The target is a HicA family toxin from a type II toxin-antitoxin system of Bacillales. The site is a patch of strands and the loops beside them, and the binder is a helical minibinder of 81 residues.

The target sequence, which may be one domain of the protein: MGKQRTVREVIKALKKAGFVESPNHGNGTSHRRYISSTDPTKYADISVHGLGDTIAKGTLKSIERQSGVNLYPRLSLPLTS

The starting binder: NDGPLTPEEQERLTRLAARILYNITRTVKAQGMSRREIVALVRRVERAVRRRIPRRYAREALLDFLRSVREFNLDELAAAQ

Predicted structure:
């Protein structure tokens, strides 16, 4: 298990934490902002060029500071079938 | 005005969306709403947006945002109780 996180994984973590993509008037940029449902002062800015793209560790730290969401997932390996 | 939103208008739109989302979440939590009640609440907000937001680009962006809340964030809103 590497330390890489993809754009898809980060967006999934933000959505699980109650963030929603902010409205956009269709300006065609790769920039997306996610806004918190529980704290209107918290947000996360993400550049999206491909959902499979990996995000640099420094960028992940910035997103964590903006959002207050822990984006480094706990190691959880369910042993179910 | 049918033109794209100015940066100032976009910022106001983002703040409005954050306030709407926060108010929805607070109401859901305070009343212990079911999923069906949450959908009904969001649809009422959509109707208000249609009546009260004359600026087409802002109106359509808010409606897309509210649809996303209804379709992709329902489980998280329901869990806020």
């Amino acid at each position: 298990m590497g330390k890489q996180r993809t754009v898809r994984e980060v967006i999934k973590a933000l959505k699980k934490a109650g963030f929603v993509e902010s409205p956009n008037h269709g300006n065609g940029t790769s920039h997306r902002r996610y806004i918190s449902s529980t704290d209107p002062t918290k947000y996360a800015d993400i550049s999206v060029h491909g959902l499979g793209d990996t995000i640099a560790k420094g960028t992940l730290k910035s997103i964590e500071r903006q959002s207050g969401v822990n984006l480094y997932p706990r190691l959880s390996l369910p042993l179910t079938s | 005005n049918d033109g794209p939103l100015t940066p100032e208008e976009q910022e106001r739109l983002t703040r409005l969306a954050a306030r709407i989302l926060y108010n929805i979440t607070r109401t859901v939590k305070a009343q212990g709403m079911s999923r069906r009640e949450i959908v009904a609440l969001v649809r009422r907000v959509e109707r208000a947006v249609r009546r009260r937001i004359p600026r087409r680009y802002a109106r359509e962006a808010l409606l897309d945002f509210l649809r996303s809340v209804r379709e992709f964030n329902l489980d998280e809103l329901a869990a806020a109780q």

On the target, Val20, Glu21, Arg33 and Ile35 lie in strands, flanked by loops running from Ser22 to His25 and from Ser37 to Pro40. The binder meets them with its first and third helices. All structures and outcomes here are computed predictions, not measurements. Every substitution is in the binder, and each design is compared with the parent, meaning the best design so far.

Q: What happens with leucine in place of Pro4, tryptophan in place of Ala17 and leucine in place of Phe65?

A: The design underperforms badly in silico. In the parent, Pro4 has no lasting contact, Ala17 on helix 1 rests against target Pro23, and Phe65 on helix 3 covers target Val20, Glu21, Ser22, Pro23 and Ile35. The variant cannot be placed reliably. Tryptophan may crowd the proline while leucine covers less surface, but these effects cannot be separated.

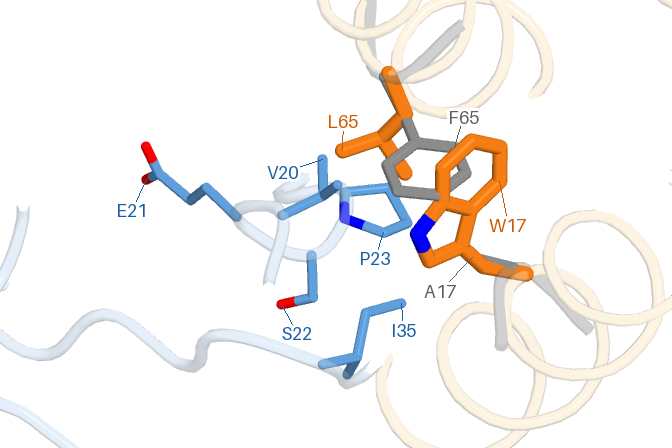
Leucine in place of Phe65 and tryptophan in place of Ala17 are overlaid on the parent's pose, with old side chains gray, new ones orange, and target Val20 to Pro23 and Ile35 blue. In every panel, a dashed line is a polar contact in that particular model; some don't hold up in repeat predictions, and the text doesn't count them.

Q: How does isoleucine in place of Thr14 fare with leucine in place of Phe65?

A: The pair is expected to hurt greatly. Thr14, on helix 1, only grazes target Ser22, Arg33 and Ile35, and isoleucine would put a larger, greasy group beside that charged arginine. The broad ring at position 65 is also gone again. With no dependable pose, either could be responsible.

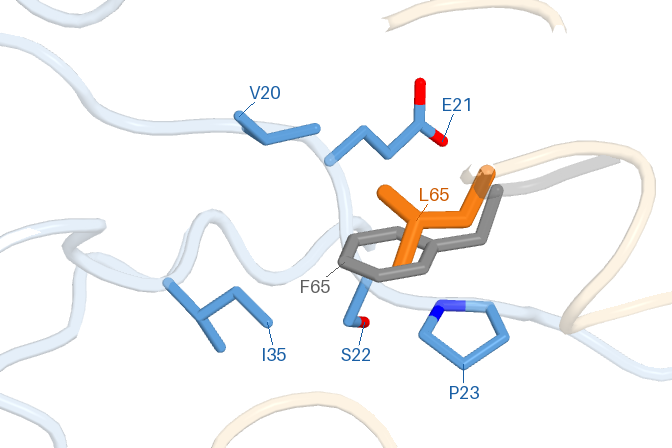
Leucine in place of Phe65 is overlaid on the parent's pose beside target Val20 to Pro23 and Ile35.

Q: What about isoleucine in place of Leu5, methionine in place of Gln10 and threonine in place of Ser68?

A: In silico this falls far below the parent, and its placement is uncertain. Leu5 has no regular partner, and Ser68 just brushes target Val20. Gln10, however, hydrogen bonds to the backbone of target Pro23. Methionine cannot donate that bond, which is one plausible cost; another is that threonine, branched near the backbone, suits a helix poorly.

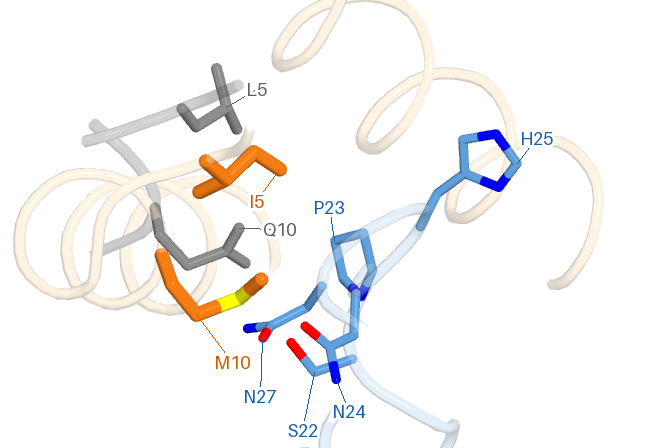
Methionine in place of Gln10 and isoleucine in place of Leu5 appear with target Ser22 to His25.

Q: What follows from alanine in place of Leu5 and tyrosine in place of Phe65?

A: The design underperforms by a wide margin in silico and has no trustworthy pose. Tyrosine keeps the ring that lies across target Val20 to Pro23 but adds a hydroxyl, which is costly to bury without a partner. Since Leu5 sits in a loop with no steady contact, tyrosine is the likelier cause, though this is an inference.

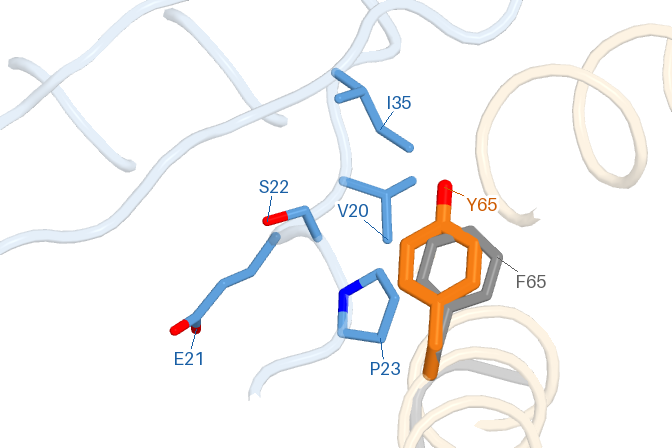
Tyrosine in place of Phe65 is laid onto the parent's pose near target Val20 to Pro23 and Ile35.

Q: How does the binder respond to glutamine in place of Leu21 and glycine in place of Phe65?

A: A large loss is predicted. Leu21, on helix 1, nestles against target Val20, Ile35 and Ser37, sharing the first two with Phe65. Glutamine brings a polar amide to this mostly hydrophobic patch, while glycine removes the ring and tends to loosen helices. Together they probably dismantle the central packing, and no clear pose emerges.

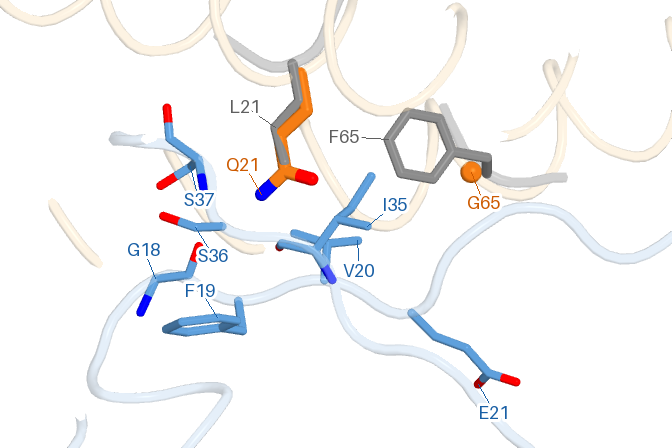
Glutamine in place of Leu21 and glycine in place of Phe65 are overlaid on the parent's pose by target Val20, Ile35 and Ser37.

Q: What comes of tyrosine in place of Glu11 and phenylalanine in place of Tyr57?

A: This design underperforms in silico, with an unresolved binding position. In the parent, Glu11 lightly touches target Arg33, and Tyr57 lightly touches target His25. The substitutions remove a negative charge near the arginine and a hydroxyl from helix 3. The charge may matter, but such faint contacts do not settle the cause.

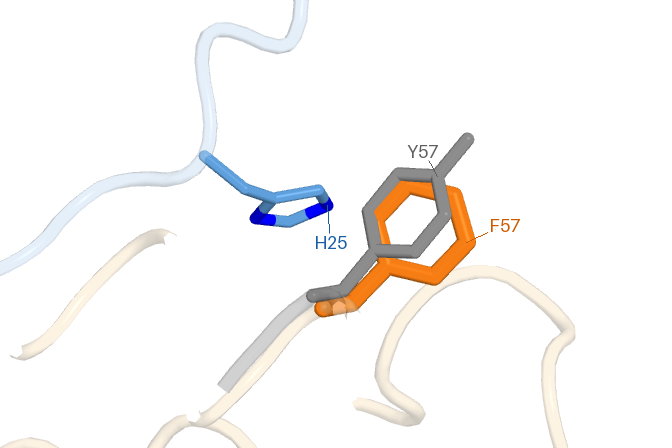
Phenylalanine in place of Tyr57 is shown with target His25.

Q: And leucine in place of Tyr22, with isoleucine in place of Glu76?

A: These substitutions are expected to hurt severely. Tyr22, on helix 1, lies against target Thr38 and Pro40, while Glu76, on helix 3, meets target Lys15 and Lys16. The new contacts cannot be modelled with confidence. Aromatic rings stack well on proline, so leucine may be a poor replacement, and isoleucine also gives up a charge that complements the lysines.

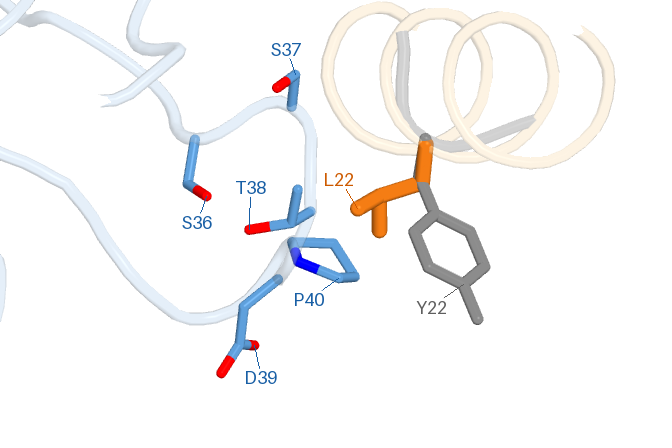
Leucine in place of Tyr22 is superimposed on the parent's pose beside target Ser36 to Pro40.

Q: What does leucine in place of Phe65 do alongside leucine in place of Val69?

A: The design underperforms heavily in silico and finds no reliable placement. Val69, one helical turn from Phe65, only skims target Val20. Enlarging it does not appear to make up for the smaller side chain at 65. Leucine at 65 now accompanies large losses with different partners, which suggests that the ring matters.

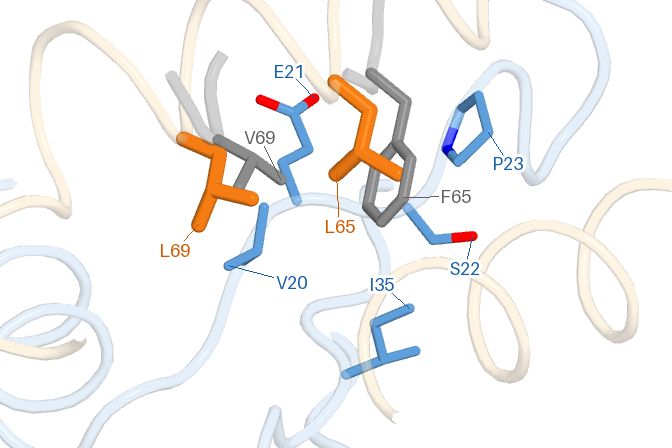
Leucines in place of Phe65 and Val69 appear with target Val20 to Pro23 and Ile35.

Q: What is the effect of glutamine in place of Ala61 and aspartate in place of Glu76?

A: The prediction is essentially unchanged, so the parent stays. Ala61 only brushes target Pro23 to His25, whereas glutamine lies against target Asn24 and hydrogen bonds to its backbone. Elsewhere, binder Glu11 gains a salt bridge to target Arg33, and binder Ala18 reaches target Ile35. The shorter Asp76 keeps only a faint touch on target Lys15, so gains and losses may cancel.

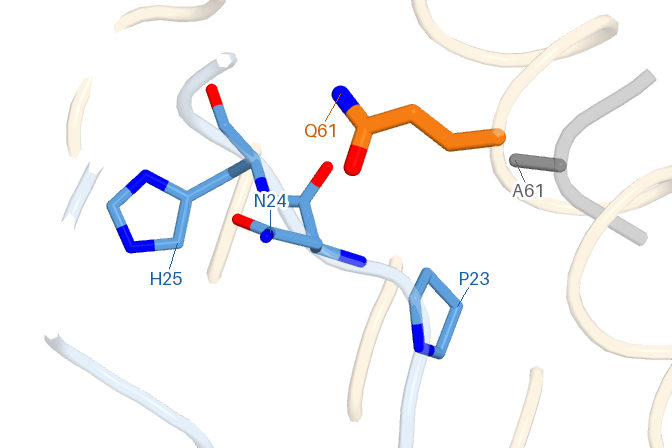
Glutamine in place of Ala61 is drawn with target Pro23, Asn24 and His25.

Q: How about valine in place of Leu5 and glutamate in place of Tyr57?

A: The design is about level with the parent in silico and is not carried forward. Position 5 has no lasting contact either way, and Glu57 loses the tyrosine's slight touch on target His25. Both positions seem tolerant. The salt bridge from binder Glu11 to target Arg33 appears again without an overall gain.

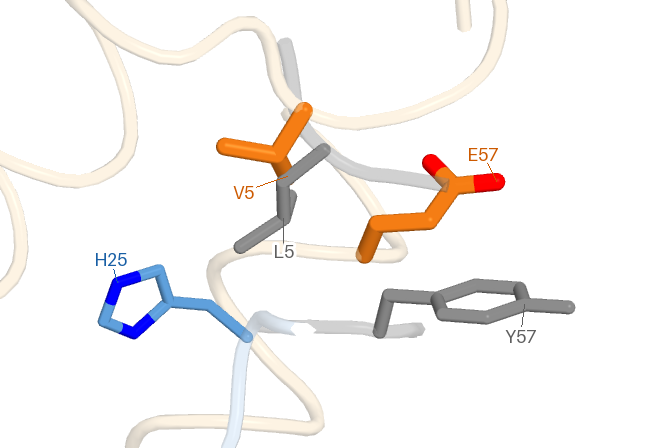
Valine in place of Leu5 and glutamate in place of Tyr57 are shown with target His25.

Q: What results from lysine in place of Leu21, phenylalanine in place of Tyr57 and phenylalanine in place of Ser68?

A: The combination is expected to hurt a great deal, and its pose is uncertain. Lysine would bring a charge to where Leu21 meets target Val20 and Ile35, which offer nothing to balance it. Phe68 also adds considerable bulk near target Val20. Either seems a likelier cause than the peripheral change at 57.

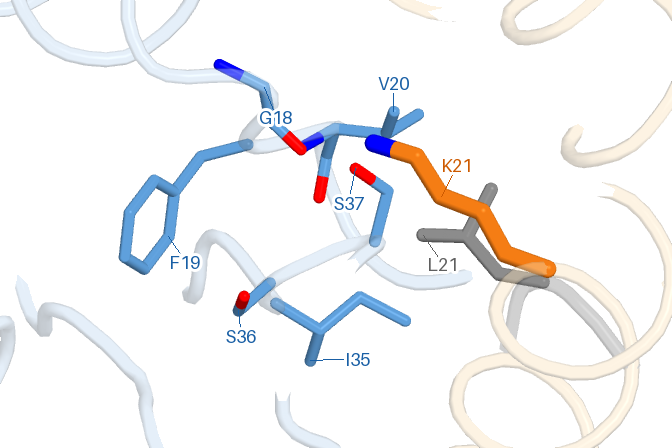
Lysine in place of Leu21 is overlaid on the parent's pose near target Val20, Ile35 and Ser37.

Q: What happens with isoleucine in place of Leu62, glutamate in place of Phe65 and threonine in place of Ser68?

A: In silico the design underperforms sharply, leaving no dependable pose. Leu62 and Ser68 make only glancing contact, with target Pro23 and Val20 respectively. Glutamate puts a carboxylate on the largely nonpolar surface that Phe65 covers, and stripping water from that charge is probably expensive.

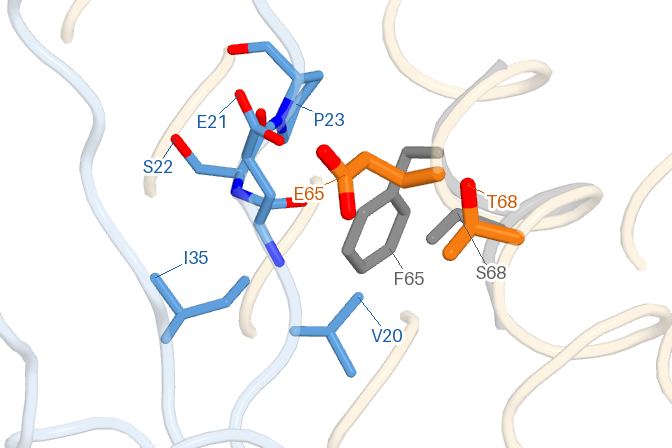
Glutamate in place of Phe65 and threonine in place of Ser68 are laid onto the parent's pose by target Val20 to Pro23 and Ile35.

Q: What about serine in place of Thr14, tryptophan in place of Phe65 and glutamine in place of Glu76?

A: This design outperforms in silico and becomes the parent. Trp65 still rests on target Ser22 and Pro23, and although it gives up packing on target Val20 and Ile35, it hydrogen bonds to the backbone of target Glu21. Its ring NH is a donor that phenylalanine lacks, positioned differently from tyrosine's hydroxyl.

Ser14 turns a faint touch on target Arg33 into a hydrogen bond, and Gln76 shifts from the target's lysines to its Gly18. Binder Glu11 also pairs with target Arg33, and binder Ala18 meets target Ile35. The substitutions arrive together, so none takes sole credit.

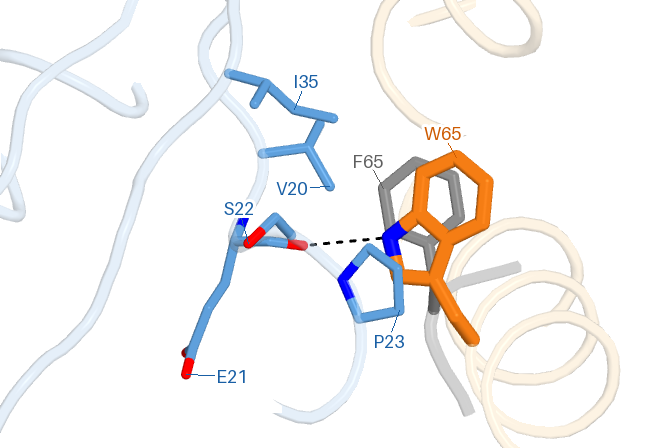
Tryptophan in place of Phe65 appears with target Val20 to Pro23 and Ile35.

Q: How do methionine in place of Tyr22 and methionine in place of Ala61 fare?

A: They are expected to hurt substantially, and the binder's position becomes unclear. Ala61 barely reaches target Pro23, and a longer side chain may crowd that loop. Met22 trades the flat ring on target Thr38 and Pro40 for a flexible chain. Losing Tyr22 again coincides with a large drop, though again alongside another substitution.

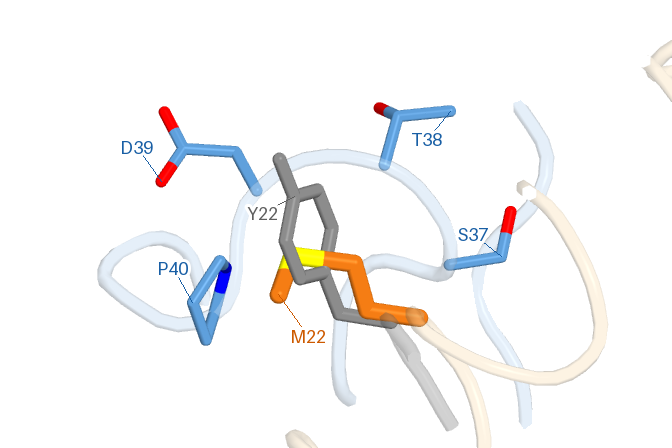
Methionine in place of Tyr22 is drawn with target Ser37 to Pro40.

Q: What follows from lysine in place of Arg19, phenylalanine in place of Leu21 and valine in place of Leu62?

A: The design falls far short of the parent in silico, with no reliable pose. Arg19 and Leu62 only graze target Pro40 and Pro23 respectively, so suspicion falls on position 21. Phenylalanine is hydrophobic like leucine, but its rigid ring may not fit among target Val20, Ile35 and Ser37.

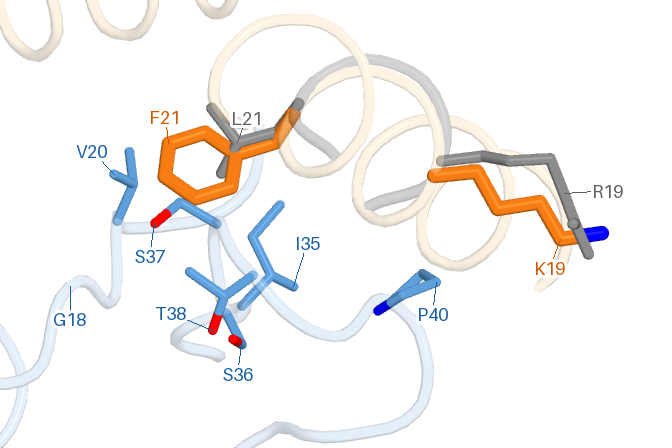
Phenylalanine in place of Leu21 and lysine in place of Arg19 are overlaid on the parent's pose with target Val20, Ile35, Ser37 and Pro40.

Q: What comes of glutamate in place of Arg19 and threonine in place of Gln76?

A: The pair is expected to help, and both substitutions pass into the new parent. Glu19, on helix 1, settles against target Pro40, which arginine only brushes. Thr76 keeps the contact with target Gly18 and adds target Val20, a plausible partner for its methyl group. Farther away, binder Pro4 meets target Gly26, and binder Leu5 and Ala61 meet target His25. Any of these could contribute.

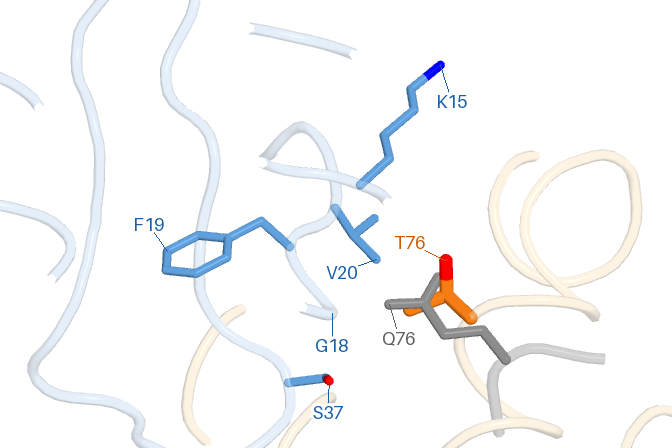
Threonine in place of Gln76 is shown with target Lys15, Gly18 and Val20.

Q: What is the effect of arginine in place of Glu19 and arginine in place of Tyr57?

A: The design outperforms the parent in silico and replaces it. The restored Arg19 again only brushes target Pro40, and position 57 has no steady contact before or after. The recent contacts with target His25 and Gly26 disappear too, so the contacts do not explain the gain. Glu19, at least, appears dispensable.

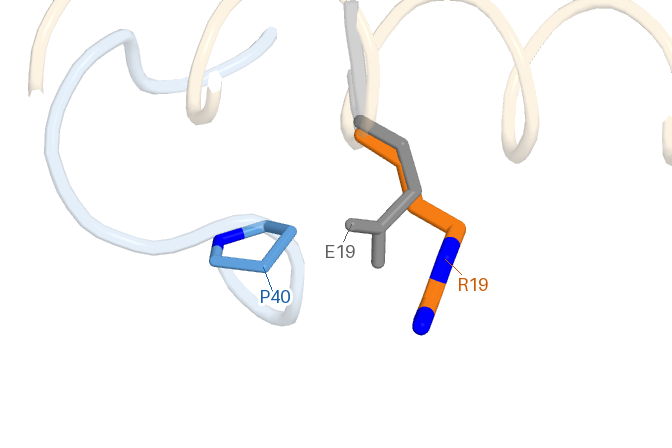
Arginine in place of Glu19 appears with target Pro40.

This last design is the best overall and far outperforms the starting binder in silico. It carries serine in place of Thr14, arginine in place of Tyr57, tryptophan in place of Phe65 and threonine in place of Glu76, and its interface is predicted with confidence.

The final sequence: NDGPLTPEEQERLSRLAARILYNITRTVKAQGMSRREIVALVRRVERAVRRRIPRRRAREALLDWLRSVREFNLDTLAAAQ

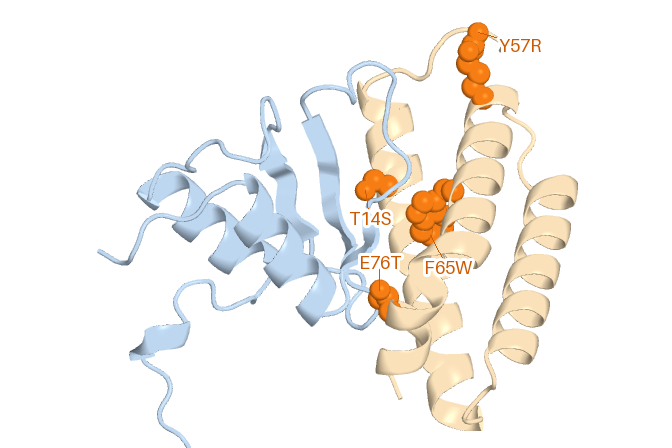
The whole final complex shows the target in pale blue and the binder in pale orange, with side chains that differ from the start as orange spheres.

Against this target, the predictions favor a closely fitted hydrophobic center. On binder helix 1, that means Leu13 and a small Ala17 against target Pro23, Ala18 against target Ile35 and Pro40, leucine at 21 among target Val20, Ile35 and Ser37, and a tyrosine ring at 22 on target Thr38 and Pro40. Polar groups border this center: binder Glu11 and Ser14 engage target Arg33, and binder Thr25 hydrogen bonds to the backbone of target Ser37.

On helix 3, they favor tryptophan at 65, which combines a broad ring with a hydrogen bond to the target's Glu21 backbone, along with Asn73 and a compact Thr76 beside target Val20. They disfavor designs with leucine, glycine, glutamate or tyrosine at 65, a polar, charged or aromatic residue at 21, or no ring at 22. Because every design changes several residues at once, these preferences for individual positions remain inferences.